Mutating a minibinder against Hypoxic response protein 1

The target is Hypoxic response protein 1 from Luteitalea.

Target sequence: MNIEELMTPNPACCTPETPVADVATMMMQHDCGEIPVVTKGGGLIGVVTDRDIVVRLVANGGDLRRATAANCMTQPAVSLPPDAQVSDAIELMQAHQVRRLPIVNGEGEVCGIVAQADLARWATAEQTGDLVRDVSEPQQAV

Starting binder sequence: MSEKKIITLEDLDFDEAAFSEDLSEEELLGKIKKIIEEIEEKRKEGEPVSEETFDRLQYAIPKAIRILLKKGGNFDREAIRILLKILYTLFHGN

Here is the predicted structure of the unmutated complex.
Amino acid sequence: MNIEELMTPNPACCTPETPVADVATMMMQHDCGEIPVVTKGGGLIGVVTDRDIVVRLVANGGDLRRATAANCMTQPAVSLPPDAQVSDAIELMQAHQVRRLPIVNGEGEVCGIVAQADLARWATAEQTGDLVRDVSEPQQAV
Amino acid sequence: MSEKKIITLEDLDFDEAAFSEDLSEEELLGKIKKIIEEIEEKRKEGEPVSEETFDRLQYAIPKAIRILLKKGGNFDREAIRILLKILYTLFHGN
Repeated sequence: MNIEELMTPNPACCTPETPVADVATMMMQHDCGEIPVVTKGGGLIGVVTDRDIVVRLVANGGDLRRATAANCMTQPAVSLPPDAQVSDAIELMQAHQVRRLPIVNGEGEVCGIVAQADLARWATAEQTGDLVRDVSEPQQAV
Repeated sequence: MSEKKIITLEDLDFDEAAFSEDLSEEELLGKIKKIIEEIEEKRKEGEPVSEETFDRLQYAIPKAIRILLKKGGNFDREAIRILLKILYTLFHGN
């Protein structure tokens, strides 16, 4: 299963200059905890997480009204190509303790994002399908 | 008498004792949720967060987060969302 089949194409992204207020708005509106930070051409620079905002900016005494994505983003960003496997995404999320991964094409541009919830929904659908196949296993085994 | 209710640090039970190390993580997060609720309620009534209240919360909320970090720092998803929401609420008060 290629991650491209599960990813959200053309995800909401920000730039290093994006005010943290706007990043937080994106997170609340999209119900997500990670926003990719990109160049104007769409090249991945890093990510901002809700934890980055809470911990790095607030605990370090940054000026919340003037802070930008650059002030709290994580670099380098961890990413996968669109032809990566779902298992690669799960392993990378666990290894780096992230819940979302930007998907970056051969040009270095963000083309998608996959969330842990997307993988969980896919796994649940496979388990439901496996239960149905287990009841009718002789057909599924072929 | 004037019944305009502008959210103040005193109305939110804010002083140094309100965000103390003696409080549990749940109690600290509960106080922050109450602040969010009070601000949101007043905003629905057309009462913006005053610059004075924002400046005080901008100082007080980082203090609360430092206390929470000292208690362990393994914020679960709900805790992070509460903390992001208070920051989001403050960002949109101005």

All structures here are computed rather than measured, as is every verdict on whether a mutation helps, harms or preserves binding.

Given F to P at binder position 91, the model would expect plainly poorer binding than from the starting design, which serves as the baseline. F91, in helix 3, lies against a hydrophobic patch formed by target V20, A21, A24 and L64. Proline only grazes target R65, and the binder's E51 and H92 lose their bonds to target R65 and T25. Proline probably both underfills the patch and disturbs the helix, so F91 stays.

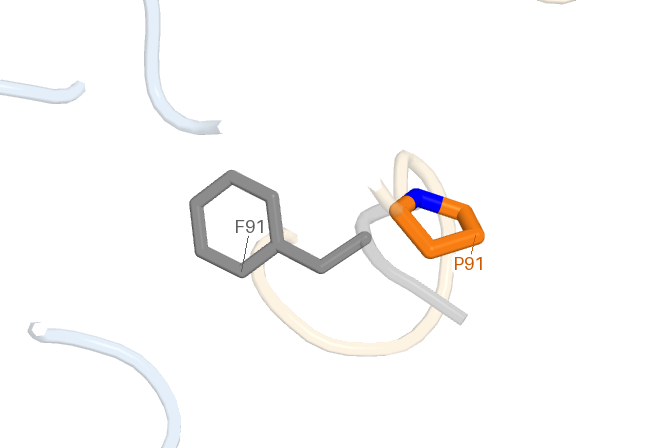
F to P at position 91, with the old binder laid onto the new pose and no target residue near enough to draw; close-ups show old side chains in gray, new ones in orange and target residues in blue. Here and below, any dashes link polar atoms that lie close in one sampled model; the text goes by what most predictions agree on, which may be fewer bonds.

With D to Y at position 55 and R to V at position 81, the predicted interface becomes far weaker. No reliable pose emerges. In the baseline, D55 in helix 2 only brushes target R65, but R81 in helix 3 forms a salt bridge with target D31 and a hydrogen bond to the backbone of target C32. Valine can make neither, a plausible cause, although the two mutations are not separated.

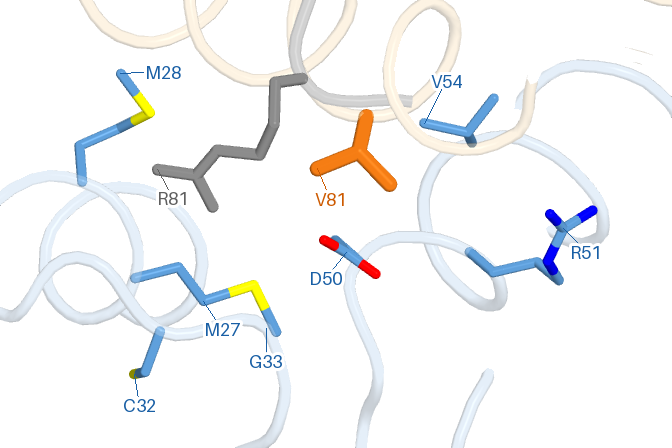
R to V at position 81, laid onto the earlier pose, near target M28, C32 and D50.

Changing M to S at position 1 is expected to leave binding about as it is. Neither residue at this end of the binder holds a lasting contact with the target. A few contacts shift elsewhere with no apparent net effect, and the baseline is kept.

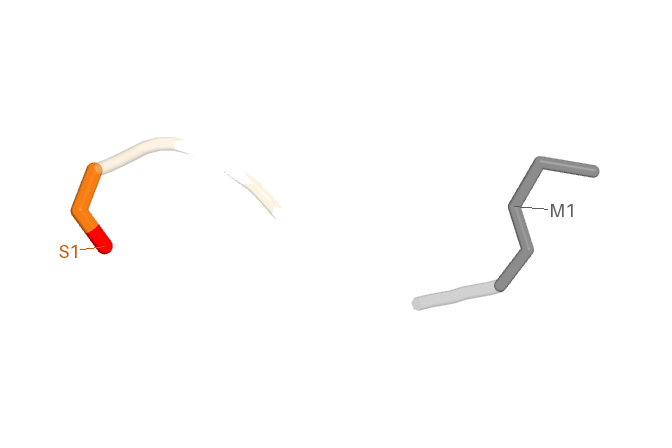
M to S at position 1, with the old binder laid onto the new pose and no target residue near enough to draw.

The design bearing I to N at position 61, R to Q at 66, L to R at 87 and F to L at 91 falls far below the baseline in the prediction. The model cannot place it with confidence. In helix 2, I61 has no steady contact and R66 only a marginal one, whereas L87 in helix 3 rests on target V54 and V58. Putting a charge against those valines is likely costly, but any of the four mutations may contribute.

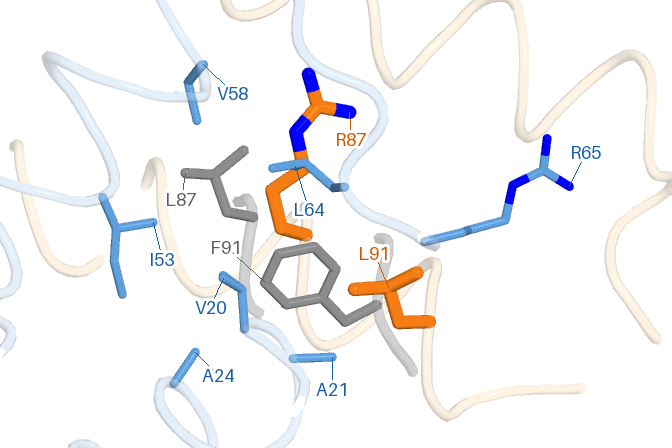
F to L at position 91 and L to R at 87, near target A21, A24, V58 and L64.

With I to L at position 61, L to E at 69, F to Y at 75 and R to E at 81, the modelled complex is likely far looser than the baseline. Again the pose is uncertain. The binder's L69 lies at the edge of target V55 and A59, and its loop residue F75 leans on V55, so both sites become more polar beside nonpolar surface. Glutamate at 81 would also face target D31 with a like charge, though its share of the loss is unknown.

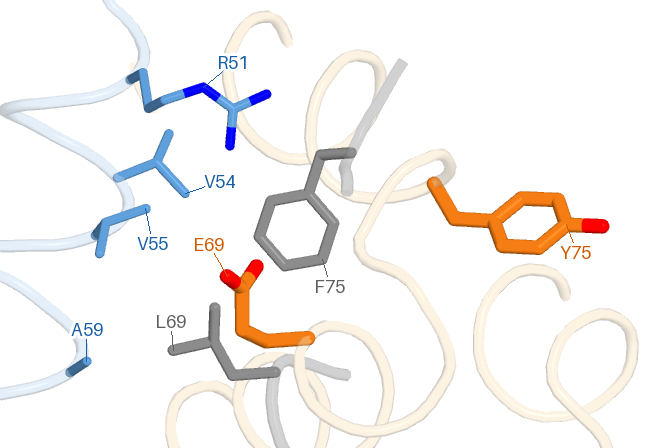
F to Y at position 75 and L to E at 69, laid onto the earlier pose, near target R51, V55 and A59.

In this model, P to A at position 62 appears to leave the binder plainly better at binding the target. Both residues sit against target V58, and no new contact explains the gain. The position lies within helix 2, so alanine may help by restoring a backbone hydrogen bond that proline cannot donate, while remaining small. This design becomes the baseline.

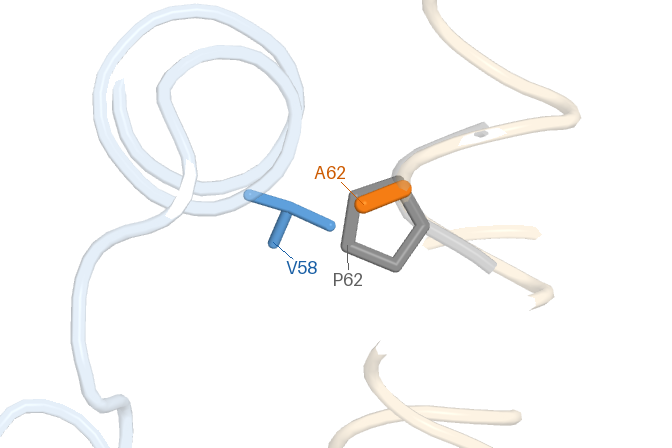
P to A at position 62, beside target V58.

Given R to K at position 66, F to L at 75, F to L at 91 and N to Q at 94, the model would expect plainly improved binding. The binder's K66 keeps arginine's hydrogen bond to the backbone of target A59 and also packs against that residue. L75 touches the target more lightly than phenylalanine, while L91 preserves the contacts with target A21, L64 and R65. At the binder's tail, Q94 reaches target R65, and its R77 gains a salt bridge with target D50. No single mutation can take the credit, and all four enter the baseline.

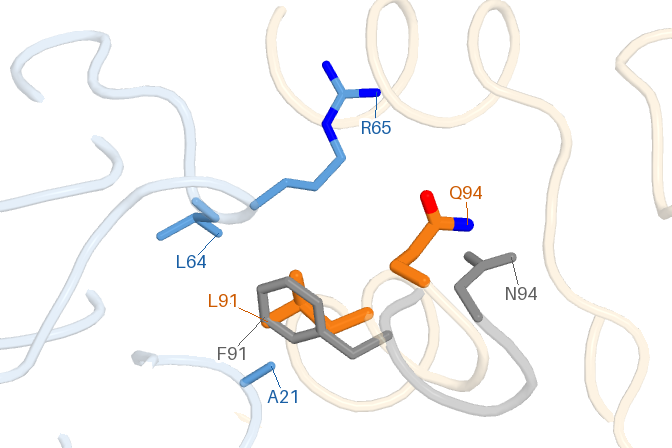
F to L at position 91 and N to Q at 94, near target A21, L64 and R65.

Under Q to F at position 58 and L to Y at position 91, the computed interface becomes much weaker. Q58, in helix 2, hydrogen bonds to the backbone of target G62 and lies against target L64; phenylalanine trades both for contact with target V58. Y91 also loses target L64. Since the starting design accommodates phenylalanine at 91, tyrosine's hydroxyl may matter more than its ring, but this pair cannot settle the question.

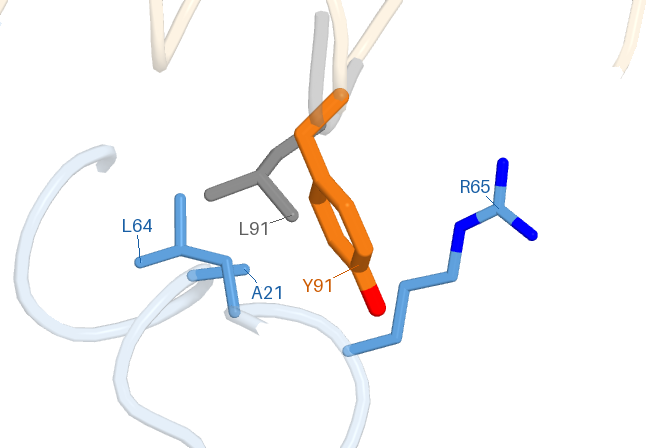
L to Y at position 91, near target A21, L64 and R65.

Changing A to L at position 62 is expected to weaken binding greatly. Leucine still meets target V58, but the binder's K66 loses its hold on target A59 and its L87 leaves V58. New contacts from binder L84 and H92 do not compensate. Taken with the proline result, this suggests that position 62 needs a residue both small and suited to a helix, with leucine prying the neighboring surfaces apart.

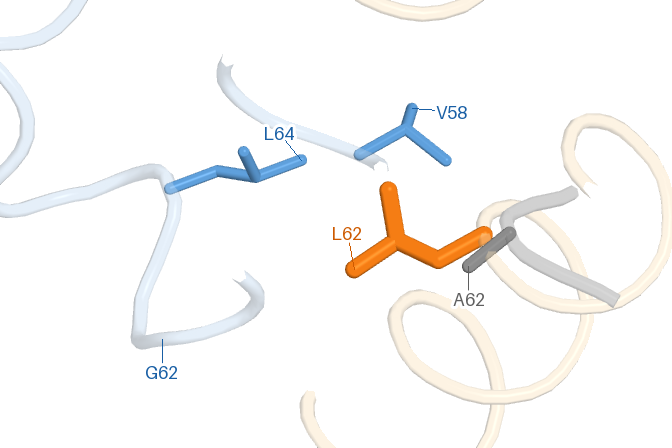
A to L at position 62, near target V58, G62 and L64.

The design bearing N to D at position 74 is predicted to perform much like the baseline. This loop residue exchanges a hydrogen bond with target R51 for a salt bridge to the same arginine. Water competes for such pairings, which may be why the added charge brings no clear benefit. N74 is retained.

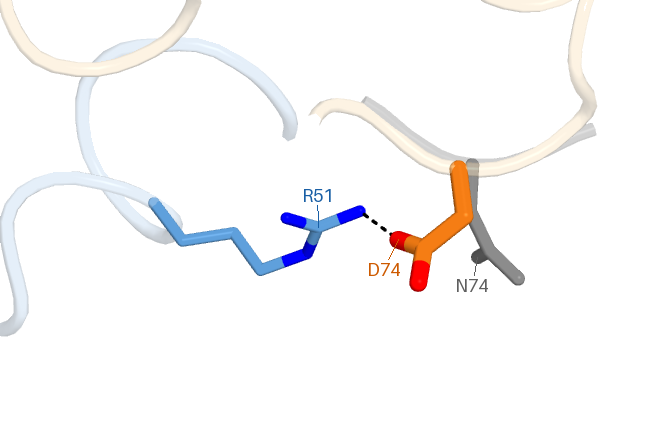
N to D at position 74, beside target R51.

With E to Q at position 51, F to D at 54, L to Q at 84 and K to S at 85, the complex is predicted to be far looser. It has no dependable pose. In the baseline, binder F54 lies along target R65, which E51 only skims. In helix 3, L84 contacts target M27, M28 and D50, and K85 rests on M28. Shorter or more polar replacements probably strip away nonpolar packing on both helices.

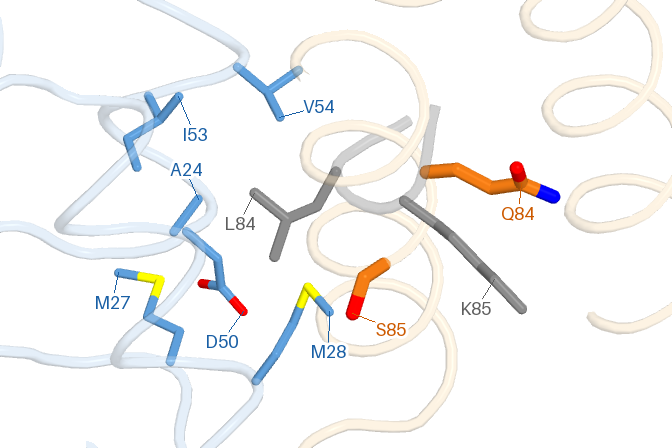
L to Q at position 84 and K to S at 85, near target M27, M28 and D50.

In this model, I to T at position 80 and L to V at position 87 appear to make the binder plainly better at binding. Both helix 3 side chains shrink. T80 keeps target D50 and R51 but releases V54, and V87 only grazes target I53, V58 and L64. Elsewhere, binder F54 gains target L64 and L91 gains target V20, while A62 and K66 lose contacts. Smaller residues may let the helices settle differently, and threonine suits charged neighbors, but the contacts give no clear explanation. Both mutations join the baseline.

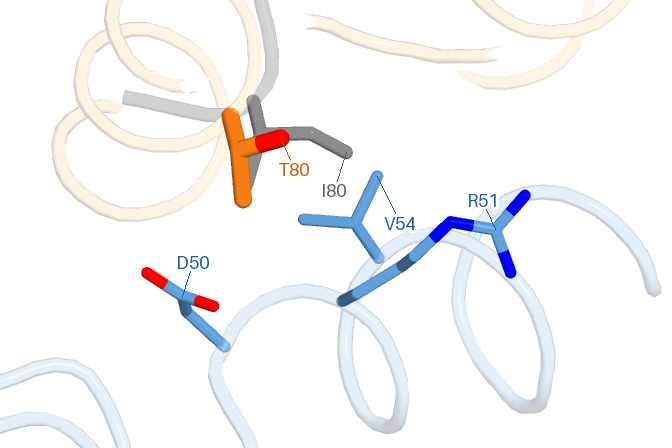
I to T at position 80, near target D50, R51 and V54.

Given E to N at position 51, I to Y at 61, L to I at 84 and K to I at 85, the model would expect greatly diminished binding. Binder N51 gains a hydrogen bond to target R65, Y61 stays peripheral, and I85 still meets target M28. I84, however, loses target A24 and M28 while picking up I53. Isoleucine branches closer to the backbone than leucine and may fit this site poorly, though it is not tested alone.

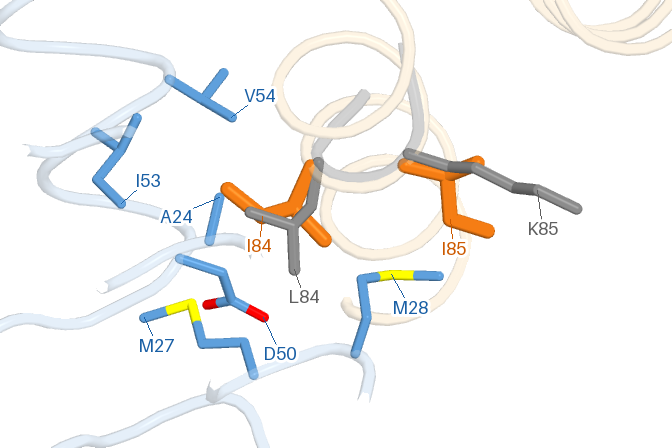
L to I at position 84 and K to I at 85, near target A24, M27, M28 and I53.

Under D to V at position 13, the modelled interface becomes plainly weaker. Neither residue in this binder loop makes steady contact with the target. Binder F54 loses target L64, while K66 and H92 gain hydrogen bonds. These changes do not explain the result, which may reflect an indirect effect on the binder's fold.

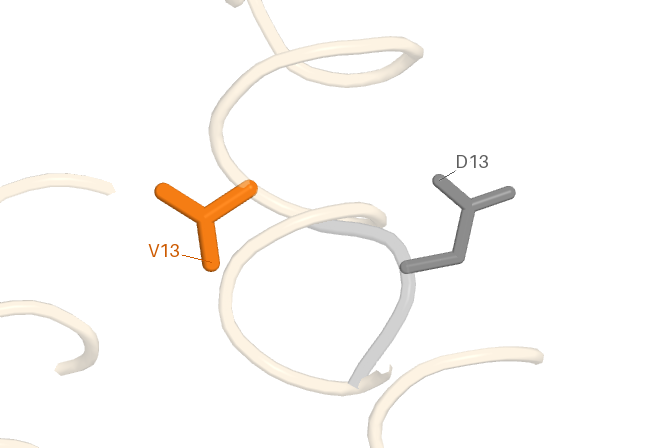
D to V at position 13, with the old binder laid onto the new pose and no target residue near enough to draw.

Combining E to A at position 51, R to M at 77, L to M at 84 and L to R at 91 is expected to weaken binding greatly. Binder A51 remains marginal, and M77 removes a like-charge encounter with target R99, which ought to help. But M84 shifts from target M27 and M28 toward I53 and V54, and R91 keeps only A21 of its target patch. The lost hydrophobic packing probably outweighs any electrostatic relief.

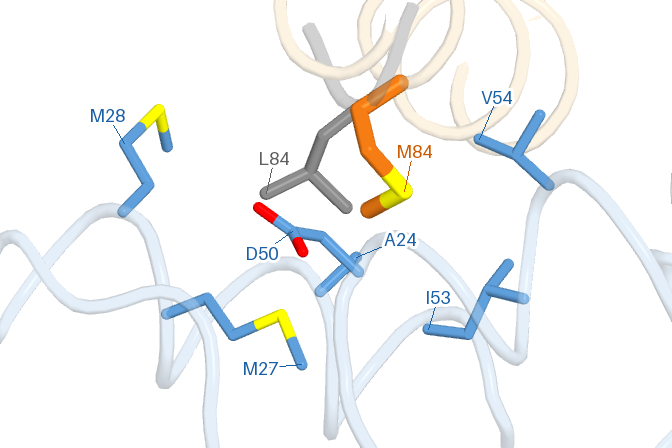
L to M at position 84, near target M27, M28, I53 and V54.

The design bearing F to I at position 54, D to P at 55, L to K at 75 and T to D at 80 is computed to underperform the baseline by a wide margin. No trustworthy pose is found. In the baseline, binder F54 covers target L64 and R65, and D55 forms a salt bridge with R65. Proline would remove that bridge and strain helix 2, while D80 would sit beside target D50 and K75 near target V54 and V55. Any of these could be responsible.

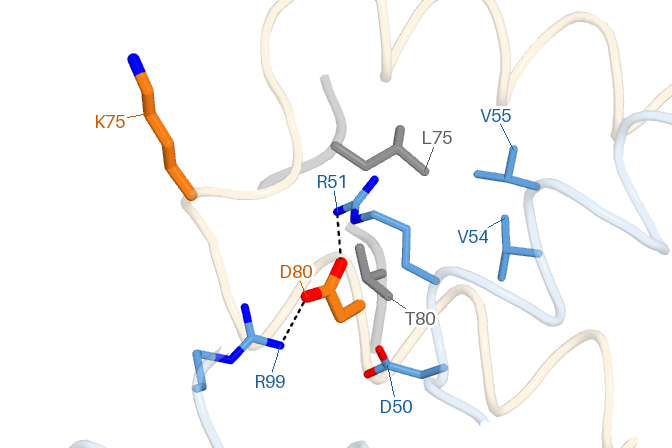
T to D at position 80 and L to K at 75, near target D50, R51, V54 and V55.

With L to I at position 68 and L to M at position 69, the predicted complex is likely little different from the baseline. Position 68 in helix 2 stays clear of the target, while M69 settles against target V55. Binder K66 regains its hydrogen bond to target A59 as N74 loses its own to target R51. This edge seems tolerant of conservative swaps, and neither is adopted.

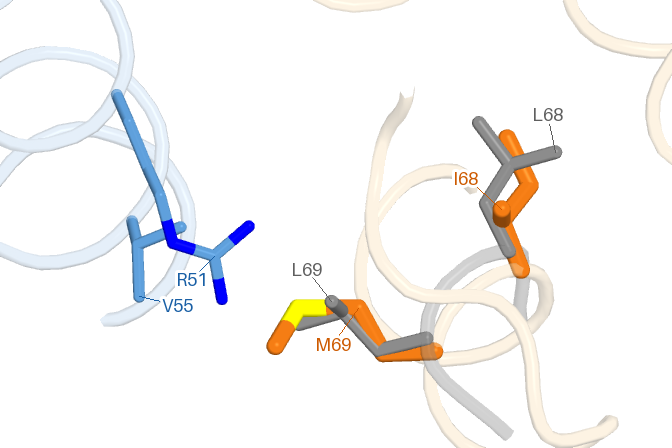
L to M at position 69 and L to I at 68, near target R51 and V55.

In this model, Q to F at position 58, now on its own, appears to leave the binder far worse at binding. The ring contacts target L57 and G62 but cannot replace glutamine's hydrogen bond to the G62 backbone. Both this position and binder F54 lose target L64. The target loop seems to favor a slender polar partner, and this mutation may account for much of the earlier loss when it is paired with Y91.

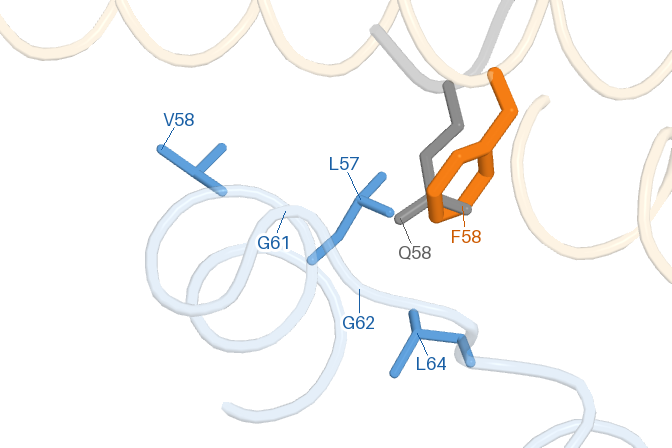
Q to F at position 58, near target L57, G62 and L64.

Given I to Y at position 61, L to D at 75, Y to V at 88 and L to Y at 91, the model would expect much poorer binding. Binder Y61 and D75 have no lasting target contact. In helix 3, V88 keeps target A24 and T25 but falls short of M28, and Y91 retains only target A21. Thinner coverage of this largely nonpolar face is a likely cause, although the mutations are not separated.

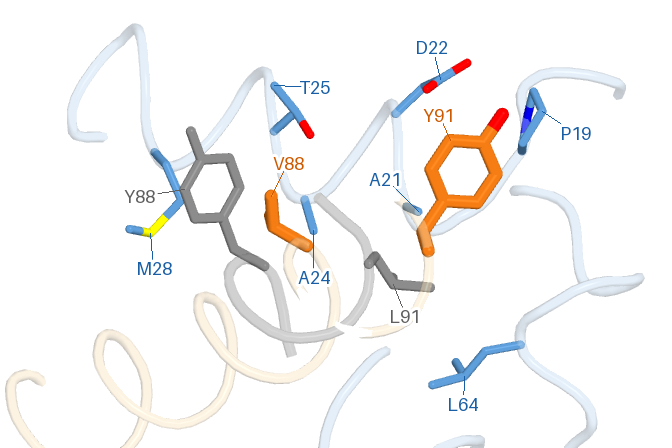
L to Y at position 91 and Y to V at 88, near target A21, A24, T25 and M28.

The best design overall is the baseline carrying A62, K66, L75, T80, V87, L91 and Q94. It is predicted to bind far better than the starting design, and its interface is modelled with confidence.

Final binder sequence: MSEKKIITLEDLDFDEAAFSEDLSEEELLGKIKKIIEEIEEKRKEGEPVSEETFDRLQYAIAKAIKILLKKGGNLDREATRILLKIVYTLLHGQ

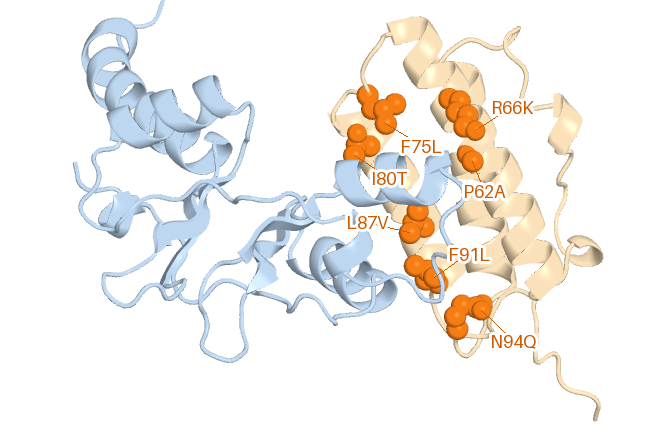
The whole final complex, with the target in pale blue, the binder in pale orange and side chains that differ from the start as orange spheres.

The predictions favor a binder that covers this target's hydrophobic surface with well-fitted side chains from helices 2 and 3. In helix 3, leucine at 84, tyrosine at 88 and lysine at 85 gather around target M28 and its neighbors, and leucine at 91 lies on target V20, A21 and L64. Binder I65 and L83 cover target V54, and the aromatic F54 rests on target L64 and R65. Position 62 is best served by alanine, and the smaller threonine and valine at 80 and 87 are favored as a pair. Around this core, the preferred design places glutamine at 58 against the backbone of target G62, aspartate at 55 against target R65, asparagine at 74 against target R51, with aspartate doing about as well, and arginine at 81 against target D31.

The same predictions argue against proline at 62 or 91, leucine's bulk at 62, phenylalanine at 58 and valine at the noncontacting position 13. Less certainly, because these mutations come only in groups, they discourage charged or polar residues on the hydrophobic face, other shapes at 84, acids beside target D31 or D50, and the loss of the binder's R81.